Engineer: The target is nucleoid-associated protein KJN90_12745, from Gammaproteobacteria.

Target sequence: MKQARDMQEQMKKAQEEALSNVVEGESGAGMVKITMNGRHDVKQVELAAGLLQEDKEVVEDLIAAAVNDAVRKIEDSNKEALSGMASGFKLPEGFKFPF

Starting binder sequence: SWRHLSPREREQAIRDAAAAREAVAVAIEIVELINRQAPPGDPEAERLKRLVLPAAVLAVQPSGIEPEAQLDFLRSLRAWVEAQ

A model of the two together, with the target as the first chain:
């Protein structure tokens, strides 16, 4: 009973930590910056002032690119956390990570 | 939502959910194996539990890691722990 409850609490804490991790995605050499957490909540969008004078399509493309960059950074952070935790063990030859 | 997915995408979502549930079950088994095999408070055993539980979390949330791949990882880890 106590071990099962402790394990559930540890898993919830691990999930909350992963979901609260924050990255900054960007595009156009920093003209668009998006702050995103592991839930994929967008916390902030910054647009360079000069961007507002560009064609609508350019602005739309740069925003999409910045969102995709933020998502990639979240995914990379998850993979790095897993491989970092596993690197402290002498795992058998041929052991496969899921990425 | 579900209504915006193709039949193939719906089938994949069902497989992903099943793999994620199994990954959690395997993680629980690994923790139980560690607890049976190691003395209370063993530092390496505690560190291994700290790998296993977050690994299962990565199967059940959008992480960039395929749930089936994460399940295979956990099954390999279970086999390794069983051999210790």
């Amino acid at each position: 009973m106590k071990q099962a409850r402790d394990m559930q609490e540890q898993m919830k804490k691990a999930q909350e930590e992963a979901l609260s991790n924050v990255v900054e995605g960007e595009s156009g050499a920093g003209m668009v910056k998006i702050t995103m957490n592991g839930r994929h909540d967008v916390k902030q969008v910054e647009l360079a002032a000069g961007l507002l004078q560009e064609d609508k399509e350019v602005v739309e493309d740069l925003i999409a690119a910045a969102v995709n960059d933020a998502v990639r950074k979240i995914e990379d952070s998850n993979k790095e956390a897993l491989s970092g935790m596993a690197s402290g063990f002498k795992l058998p030859e041929g052991f496969k990570f899921p990425f | 939502s579900w209504r915006h997915l193709s039949p193939r995408e719906r089938e994949q979502a069902i497989r992903d959910a099943a793999a994620a549930r199994e990954a959690v079950a395997v993680a629980i088994e690994i923790v139980e194996l560690i607890n049976r095999q190691a003395p209370p408070g063993d530092p390496e055993a505690e560190r291994l539990k700290r790998l296993v539980l977050p690994a299962a979390v990565l199967a059940v949330q959008p992480s960039g890691i395929e749930p089936e791949a994460q399940l295979d990882f956990l099954r390999s880890l279970r086999a390794w722990v069983e051999a210790q």

Analyst: All the structures and binding effects here come from computation rather than measurement.

Engineer: The first design makes the binder replacements R47L and F73L. Is it a downgrade from the starting sequence, our reference until something beats it?

Analyst: Yes, a large predicted downgrade. Binder Arg47 hydrogen-bonds to the backbone of target Gly88, while binder Phe73 nestles among target Leu82, Phe95, Phe97 and Pro98. Leucine offers neither that bond nor an aromatic ring. No reliable complex emerges, and either loss could be responsible.

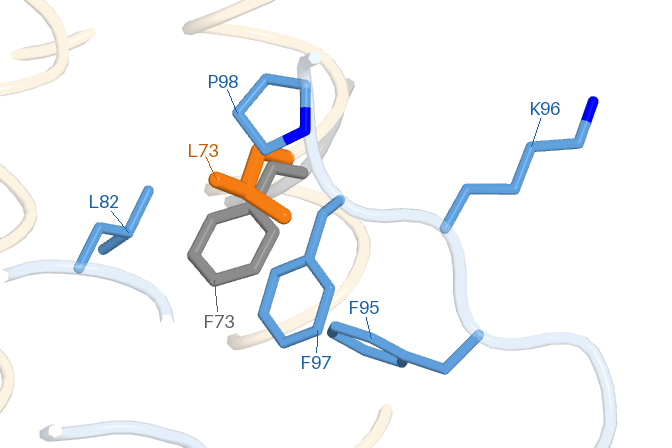
F73L overlaid on the reference pose, with the old side chain gray, the new one orange, and target residues including Leu82, Phe95 and Phe97 blue. These views use one predicted model apiece and draw its polar contacts as dashes; a bond that most other predictions lack is treated as absent in the text.

Engineer: Would V31L with F73W hurt how the binder sticks?

Analyst: Yes, it's predicted to hurt badly. Val31, on the binder's second helix, meets target Met7, and Phe73 sits on its fourth. Both replacements stay hydrophobic but add bulk, so crowding is plausible, though the variant cannot be placed with confidence.

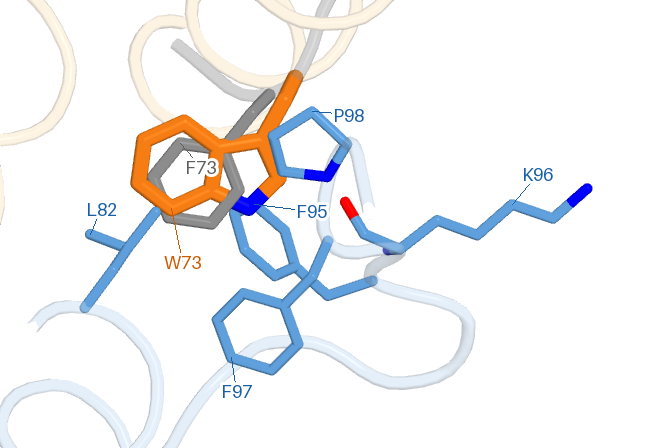
F73W with target Leu82, Phe95, Phe97 and Pro98.

Engineer: Where does R47Q with A55V land relative to the reference?

Analyst: Below it in the predictions. On the binder's third helix, Arg47 lies against target Gly88 and Phe89, and Ala55 grazes target Leu82. Glutamine may be too short to keep arginine's hydrogen bond, or valine may suit the helix less well. The new contacts are uncertain.

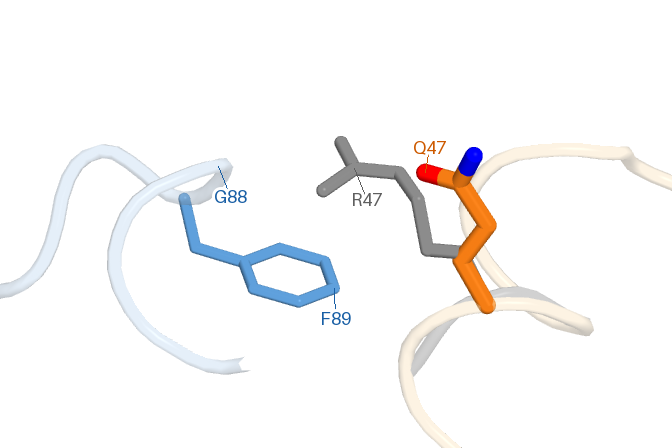
R47Q overlaid on the reference pose, beside target Gly88 and Phe89.

Engineer: Should L77W be considered a downgrade?

Analyst: Yes, a steep one, as modelled. Binder Leu77 rests against target Phe95, and with tryptophan there is no dependable binding arrangement. My inference is that this hydrophobic spot has room for leucine but not for a double ring.

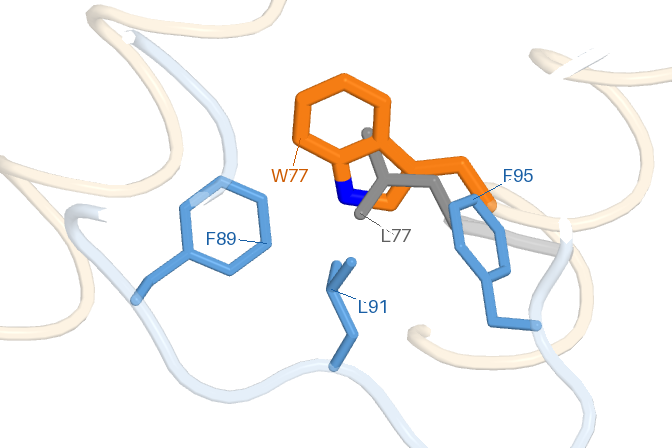
L77W with target Phe89, Leu91 and Phe95.

Engineer: Would G64R weaken binding?

Analyst: Yes, it's expected to weaken it greatly. Gly64, in a binder loop, only brushes target Glu75 and Lys79, and the variant's placement is unresolved, so contacts explain little. The loop may need a backbone shape that glycine adopts more easily than other residues.

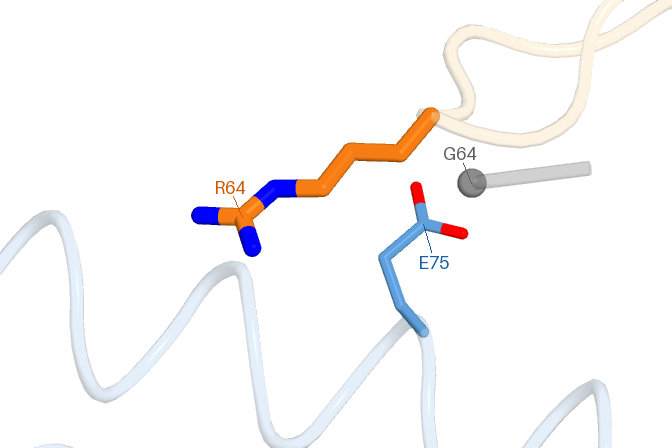
G64R beside target Glu75.

Engineer: Where does the design with R47Y and P62M fall?

Analyst: Far below the reference, by prediction. It gives up the arginine that bonds to target Gly88, along with a loop proline at the edge of target His40 and Asn78. Losing that bond or the loop's stiffness could matter, but no trustworthy structure distinguishes the two.

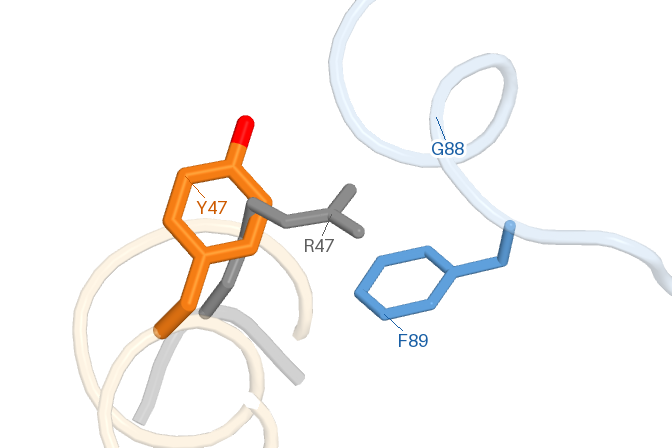
R47Y overlaid on the reference pose, near target Gly88 and Phe89.

Engineer: Is R47V with V57Y a step down?

Analyst: Yes, a big predicted step down. Binder Val57 fits against Met11, Ala14 and Gln15 on a target helix, where tyrosine may be too large. However, the hydrogen bond from binder Arg47 is also sacrificed, and the new arrangement is unclear.

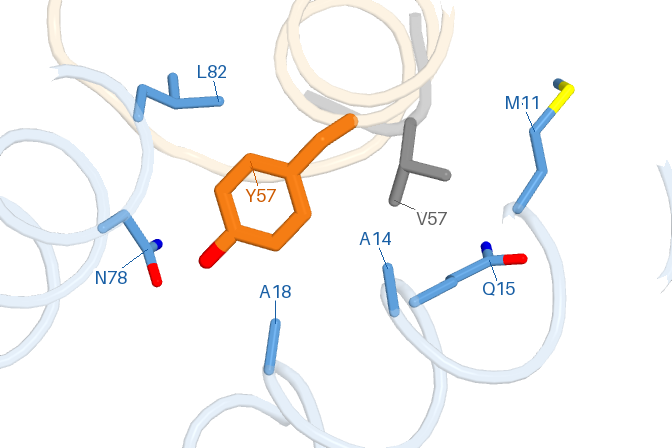
V57Y with target residues including Met11, Ala14 and Gln15.

Engineer: Would F73E alone hurt the binder's hold?

Analyst: Yes, it's predicted to hurt severely. This isolates binder Phe73, and no convincing complex forms with glutamate in its place. Burying a negative charge among target Leu82, Phe95, Phe97 and Pro98 would probably be costly, since those side chains cannot replace the water it sheds.

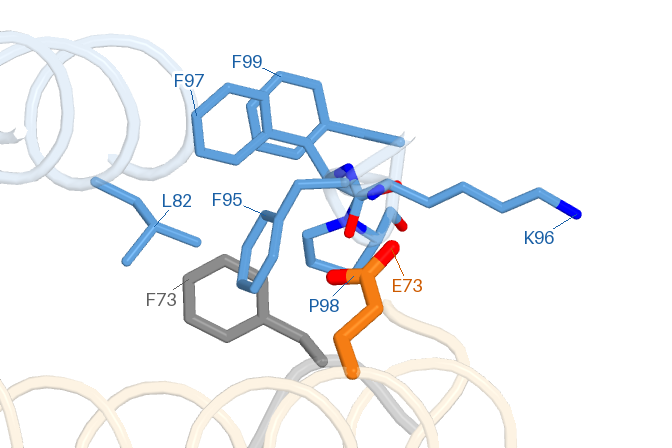
F73E overlaid on the reference pose, among target Leu82, Phe95, Phe97 and Pro98.

Engineer: Where does L53G land?

Analyst: Above the reference in the predictions, so it becomes the new reference. Leu53, on the binder's third helix, presses against target Met7, Gln10 and Met11, which glycine hardly reaches. The binder's second helix gains contacts: Ala27 with target Met7, Ile28 with target Ala4, and Glu32 with target Gln3. Meanwhile, binder Gln61 and Gln70 ease away from target Leu19 and Pro98, respectively. Removing bulk may let the target helix settle closer to the second helix.

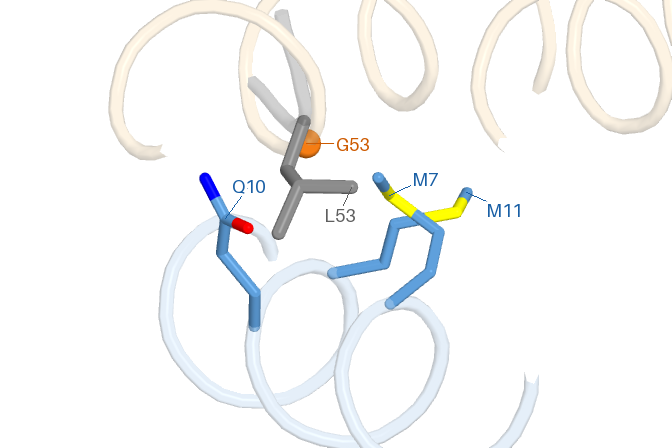
L53G with target Met7, Gln10 and Met11.

Engineer: With L53G carried forward, is adding V31I and A45G a downgrade?

Analyst: Yes, a major computed downgrade. In the reference, binder Val31 meets target Gln3 and Met7, while binder Ala45 has no lasting target contact. Isoleucine might crowd the interface, or glycine might loosen the third helix. The variant's structure is too uncertain to say.

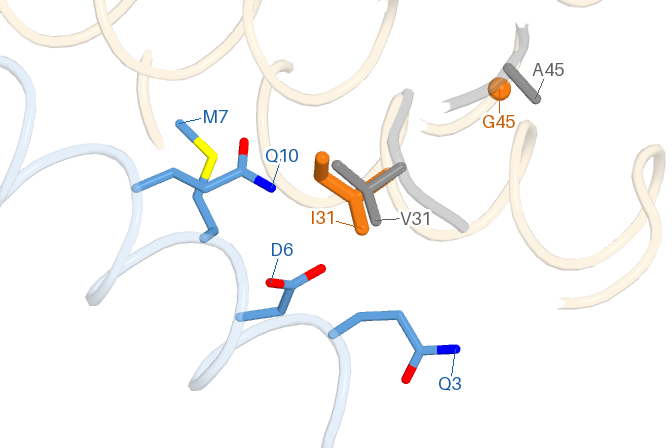
V31I and A45G with target Gln3, Asp6, Met7 and Gln10.

Engineer: Would A27Q with Q70Y impair binding?

Analyst: Yes, the expected loss is large. Binder Ala27 sits against target Met7, and binder Gln70 skims target Leu82 and Pro98. Both new side chains need more room, and glutamine brings a polar group toward methionine. Without a credible complex, neither can be singled out.

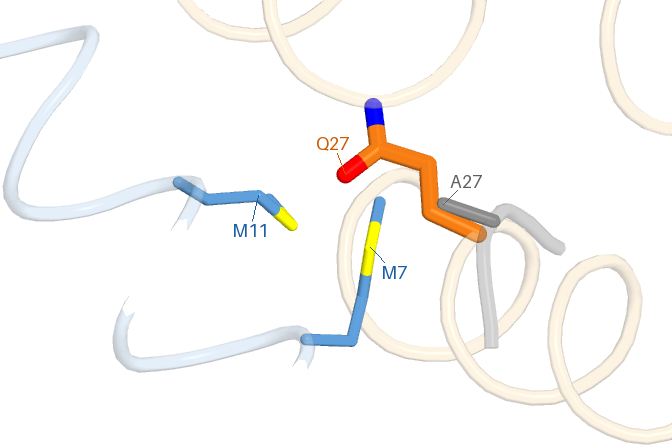
A27Q beside target Met7 and Met11.

Engineer: Where does Q70I stand against the reference?

Analyst: Below it, as modelled. Binder Ile70 makes firmer contact with target Pro98 than glutamine does, but binder Ala27 loses target Met7 and binder Phe73 loses target Leu82. The local hydrophobic gain seems to come at the expense of the wider fit.

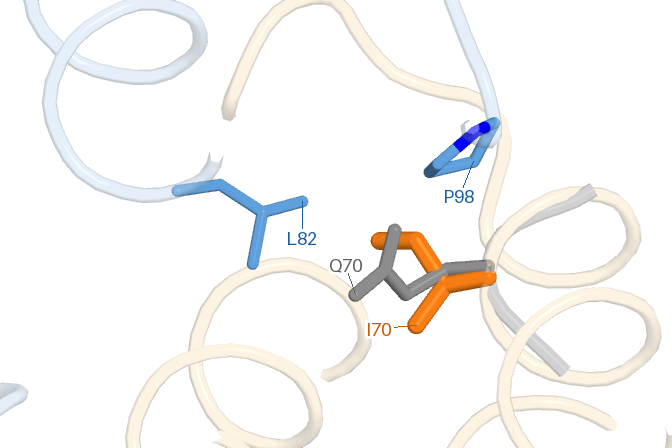
Q70I with target Leu82 and Pro98.

Engineer: Does S76D count as a downgrade?

Analyst: Yes, a large one is predicted. Ser76, on the binder's fourth helix, lies against target Phe95. Aspartate's contacts cannot be assigned, but a negative charge probably suits that aromatic neighbour less well than small, neutral serine does.

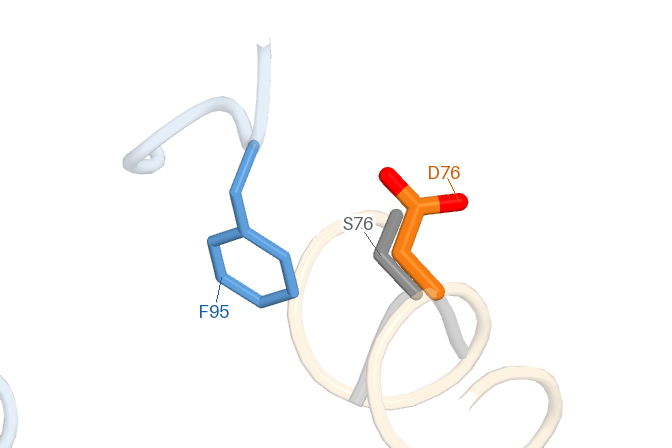
S76D overlaid on the reference pose, beside target Phe95.

Engineer: Would G64D with F73I hurt?

Analyst: Yes, predicted binding suffers greatly. The binder loses its loop glycine near target Glu75 and Lys79, plus the ring that meets target Phe95 and Phe97. No clear binding mode remains. Other replacements at each position are damaging alone, so both could contribute.

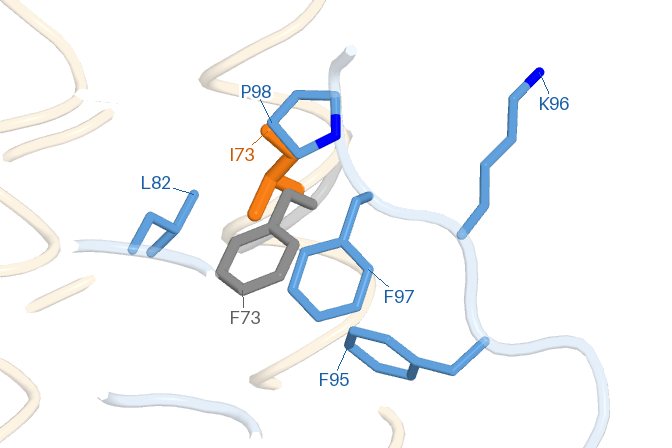
F73I overlaid on the reference pose, among target Leu82, Phe95, Phe97 and Pro98.

Engineer: Where do Q61I and P62M together land?

Analyst: Far below the reference, by computation. Binder Gln61 hydrogen-bonds to target Gln15, which isoleucine's side chain cannot do. Binder Pro62 only grazes target Asn78 but may shape the loop. Both explanations are tentative because the complex is poorly defined.

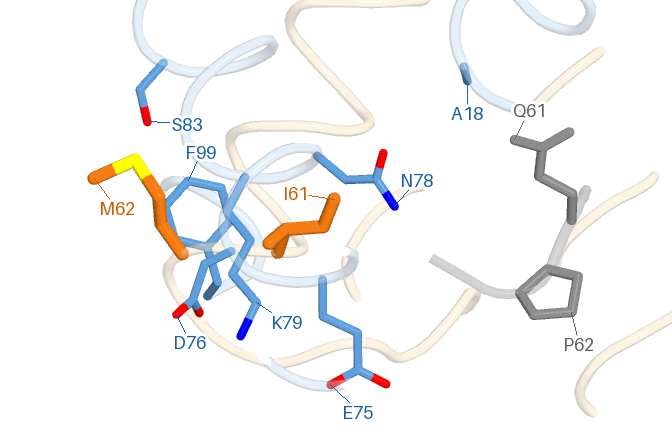
Q61I and P62M overlaid on the reference pose, with target residues including Ala18, Glu75 and Asn78.

Engineer: Is L58K with Q61K a step backward?

Analyst: Yes, a long way backward in the predictions. Binder Leu58 contacts target Asn78 and Leu82, and binder Gln61 bonds to target Gln15. The lysines might bury a charge against target Leu82 and disturb that bond, though their actual placement is unsettled.

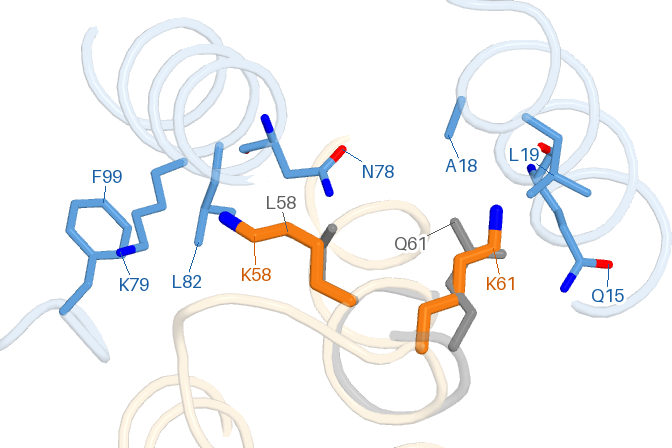
L58K and Q61K overlaid on the reference pose, with target residues including Gln15, Asn78 and Leu82.

Engineer: Would Q70K loosen the binder's grip?

Analyst: Yes, it's expected to loosen it sharply. Binder Gln70 lies at the fringe of target Leu82 and Pro98, and the lysine variant has no reliable fit. A charge may be unwelcome beside that nonpolar patch, although Q70I suggests that hydrophobicity alone is not enough either.

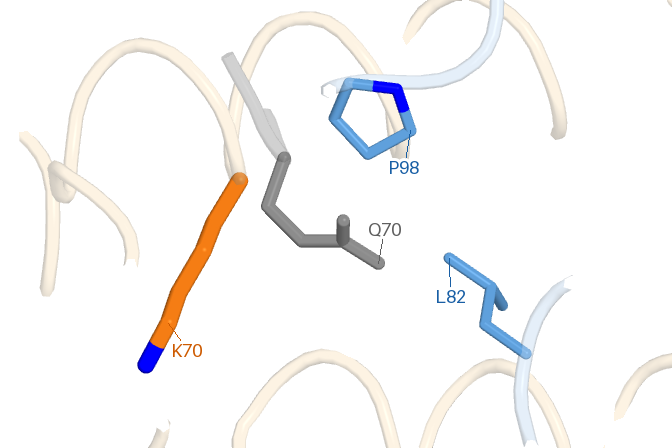
Q70K overlaid on the reference pose, near target Leu82 and Pro98.

Engineer: Where does I65F come out?

Analyst: Far below the reference, as predicted. Ile65, in the binder loop, tucks against target Lys79, Pro98 and Phe99. Phenylalanine's contacts remain unknown, but since both residues are hydrophobic, the likelier problem is the ring's size or shape.

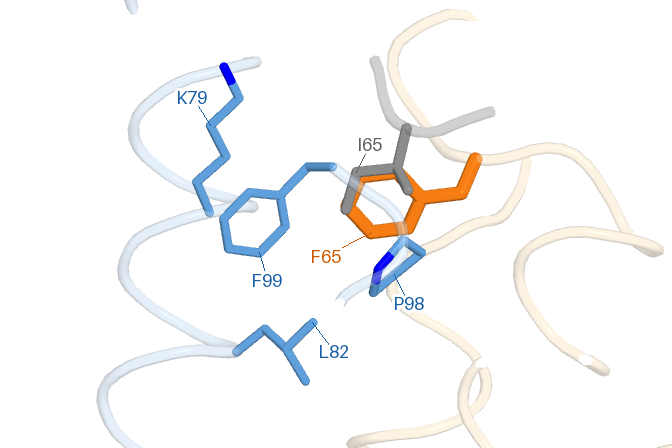
I65F with target Lys79, Leu82, Pro98 and Phe99.

Engineer: Should A18P with P54F be considered a downgrade?

Analyst: No, a large predicted upgrade, and both replacements enter the reference. Pro54, on the binder's third helix, contacts target Gln10, Ala14 and Met85. Phenylalanine keeps the latter two and trades Gln10 for target Ala81 and Leu82, apparently filling a hydrophobic space between target helices.

Binder Lys49 gains a salt bridge with target Asp6, binder Val31 also reaches that aspartate, and binder Ile28 reaches target Gln3. In exchange, binder Val24 leaves target Met11, and binder Lys49 and Arg50 lose backbone hydrogen bonds to target Gln10. Binder position 18 has no steady target contact before or after, but proline could reshape the second helix, so the credit belongs to the pair.

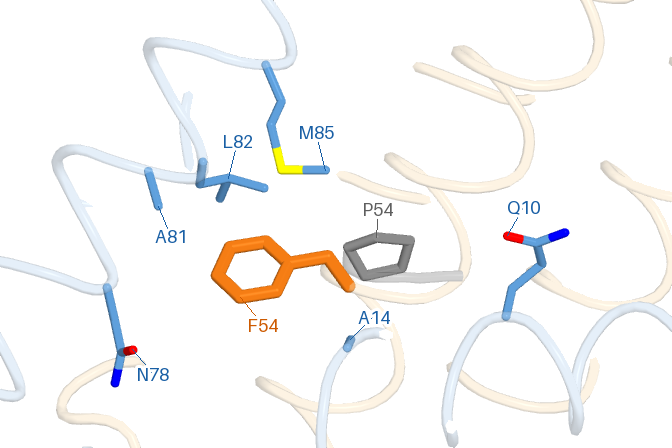
P54F with target Gln10, Ala14, Asn78, Ala81, Leu82 and Met85.

Engineer: Which design is best overall?

Analyst: The one carrying A18P, L53G and P54F. It is predicted to be far better than the start, with a confidently modelled interface.

Final sequence: SWRHLSPREREQAIRDAPAAREAVAVAIEIVELINRQAPPGDPEAERLKRLVGFAAVLAVQPSGIEPEAQLDFLRSLRAWVEAQ

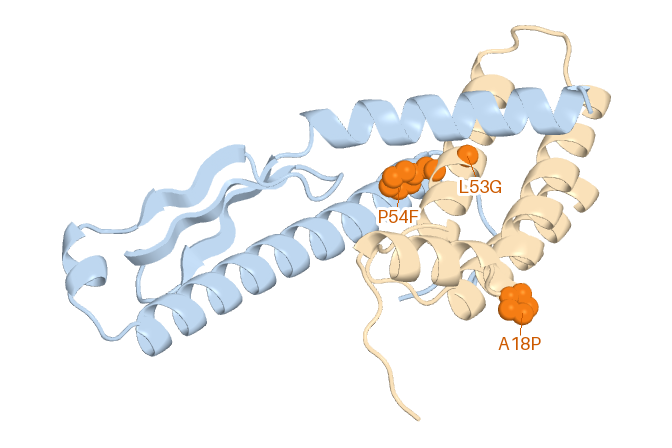
The whole final complex, with the target pale blue, the binder pale orange, and side chains that differ from the start as orange spheres.

Engineer: What does this target want from a binder?

Analyst: The predictions favor a broad, closely fitted hydrophobic surface. Binder Ala27, Ile28 and Val31 cover target Met7, while binder Ala56 and Val57 meet target Met11, with tiny glycine preferred to leucine at binder position 53. Binder Phe54, favored in combination with Pro18, spans target Ala14, Ala81, Leu82 and Met85, with binder Leu51 and Leu58 alongside.

The target's loop from Phe89 to Phe99 rests on the binder's aliphatic Leu48, Ile65 and Leu77 and aromatic Phe73 and Trp80. Polar links complete the modelled interface: binder Arg47 to the backbone of target Gly88, binder Lys49 to target Asp6, and binder Asn35 to target Gln3 and Asp6.

On the binder, single replacements argue against negative charge at 73 or 76, lysine or isoleucine at 70, arginine at 64, and large rings at 65 or 77. Keeping Val31, Arg47, Val57, Leu58, Gln61 and Pro62 also looks prudent, though that evidence comes only from paired replacements. Added bulk appears to be favored only where the target leaves room for it.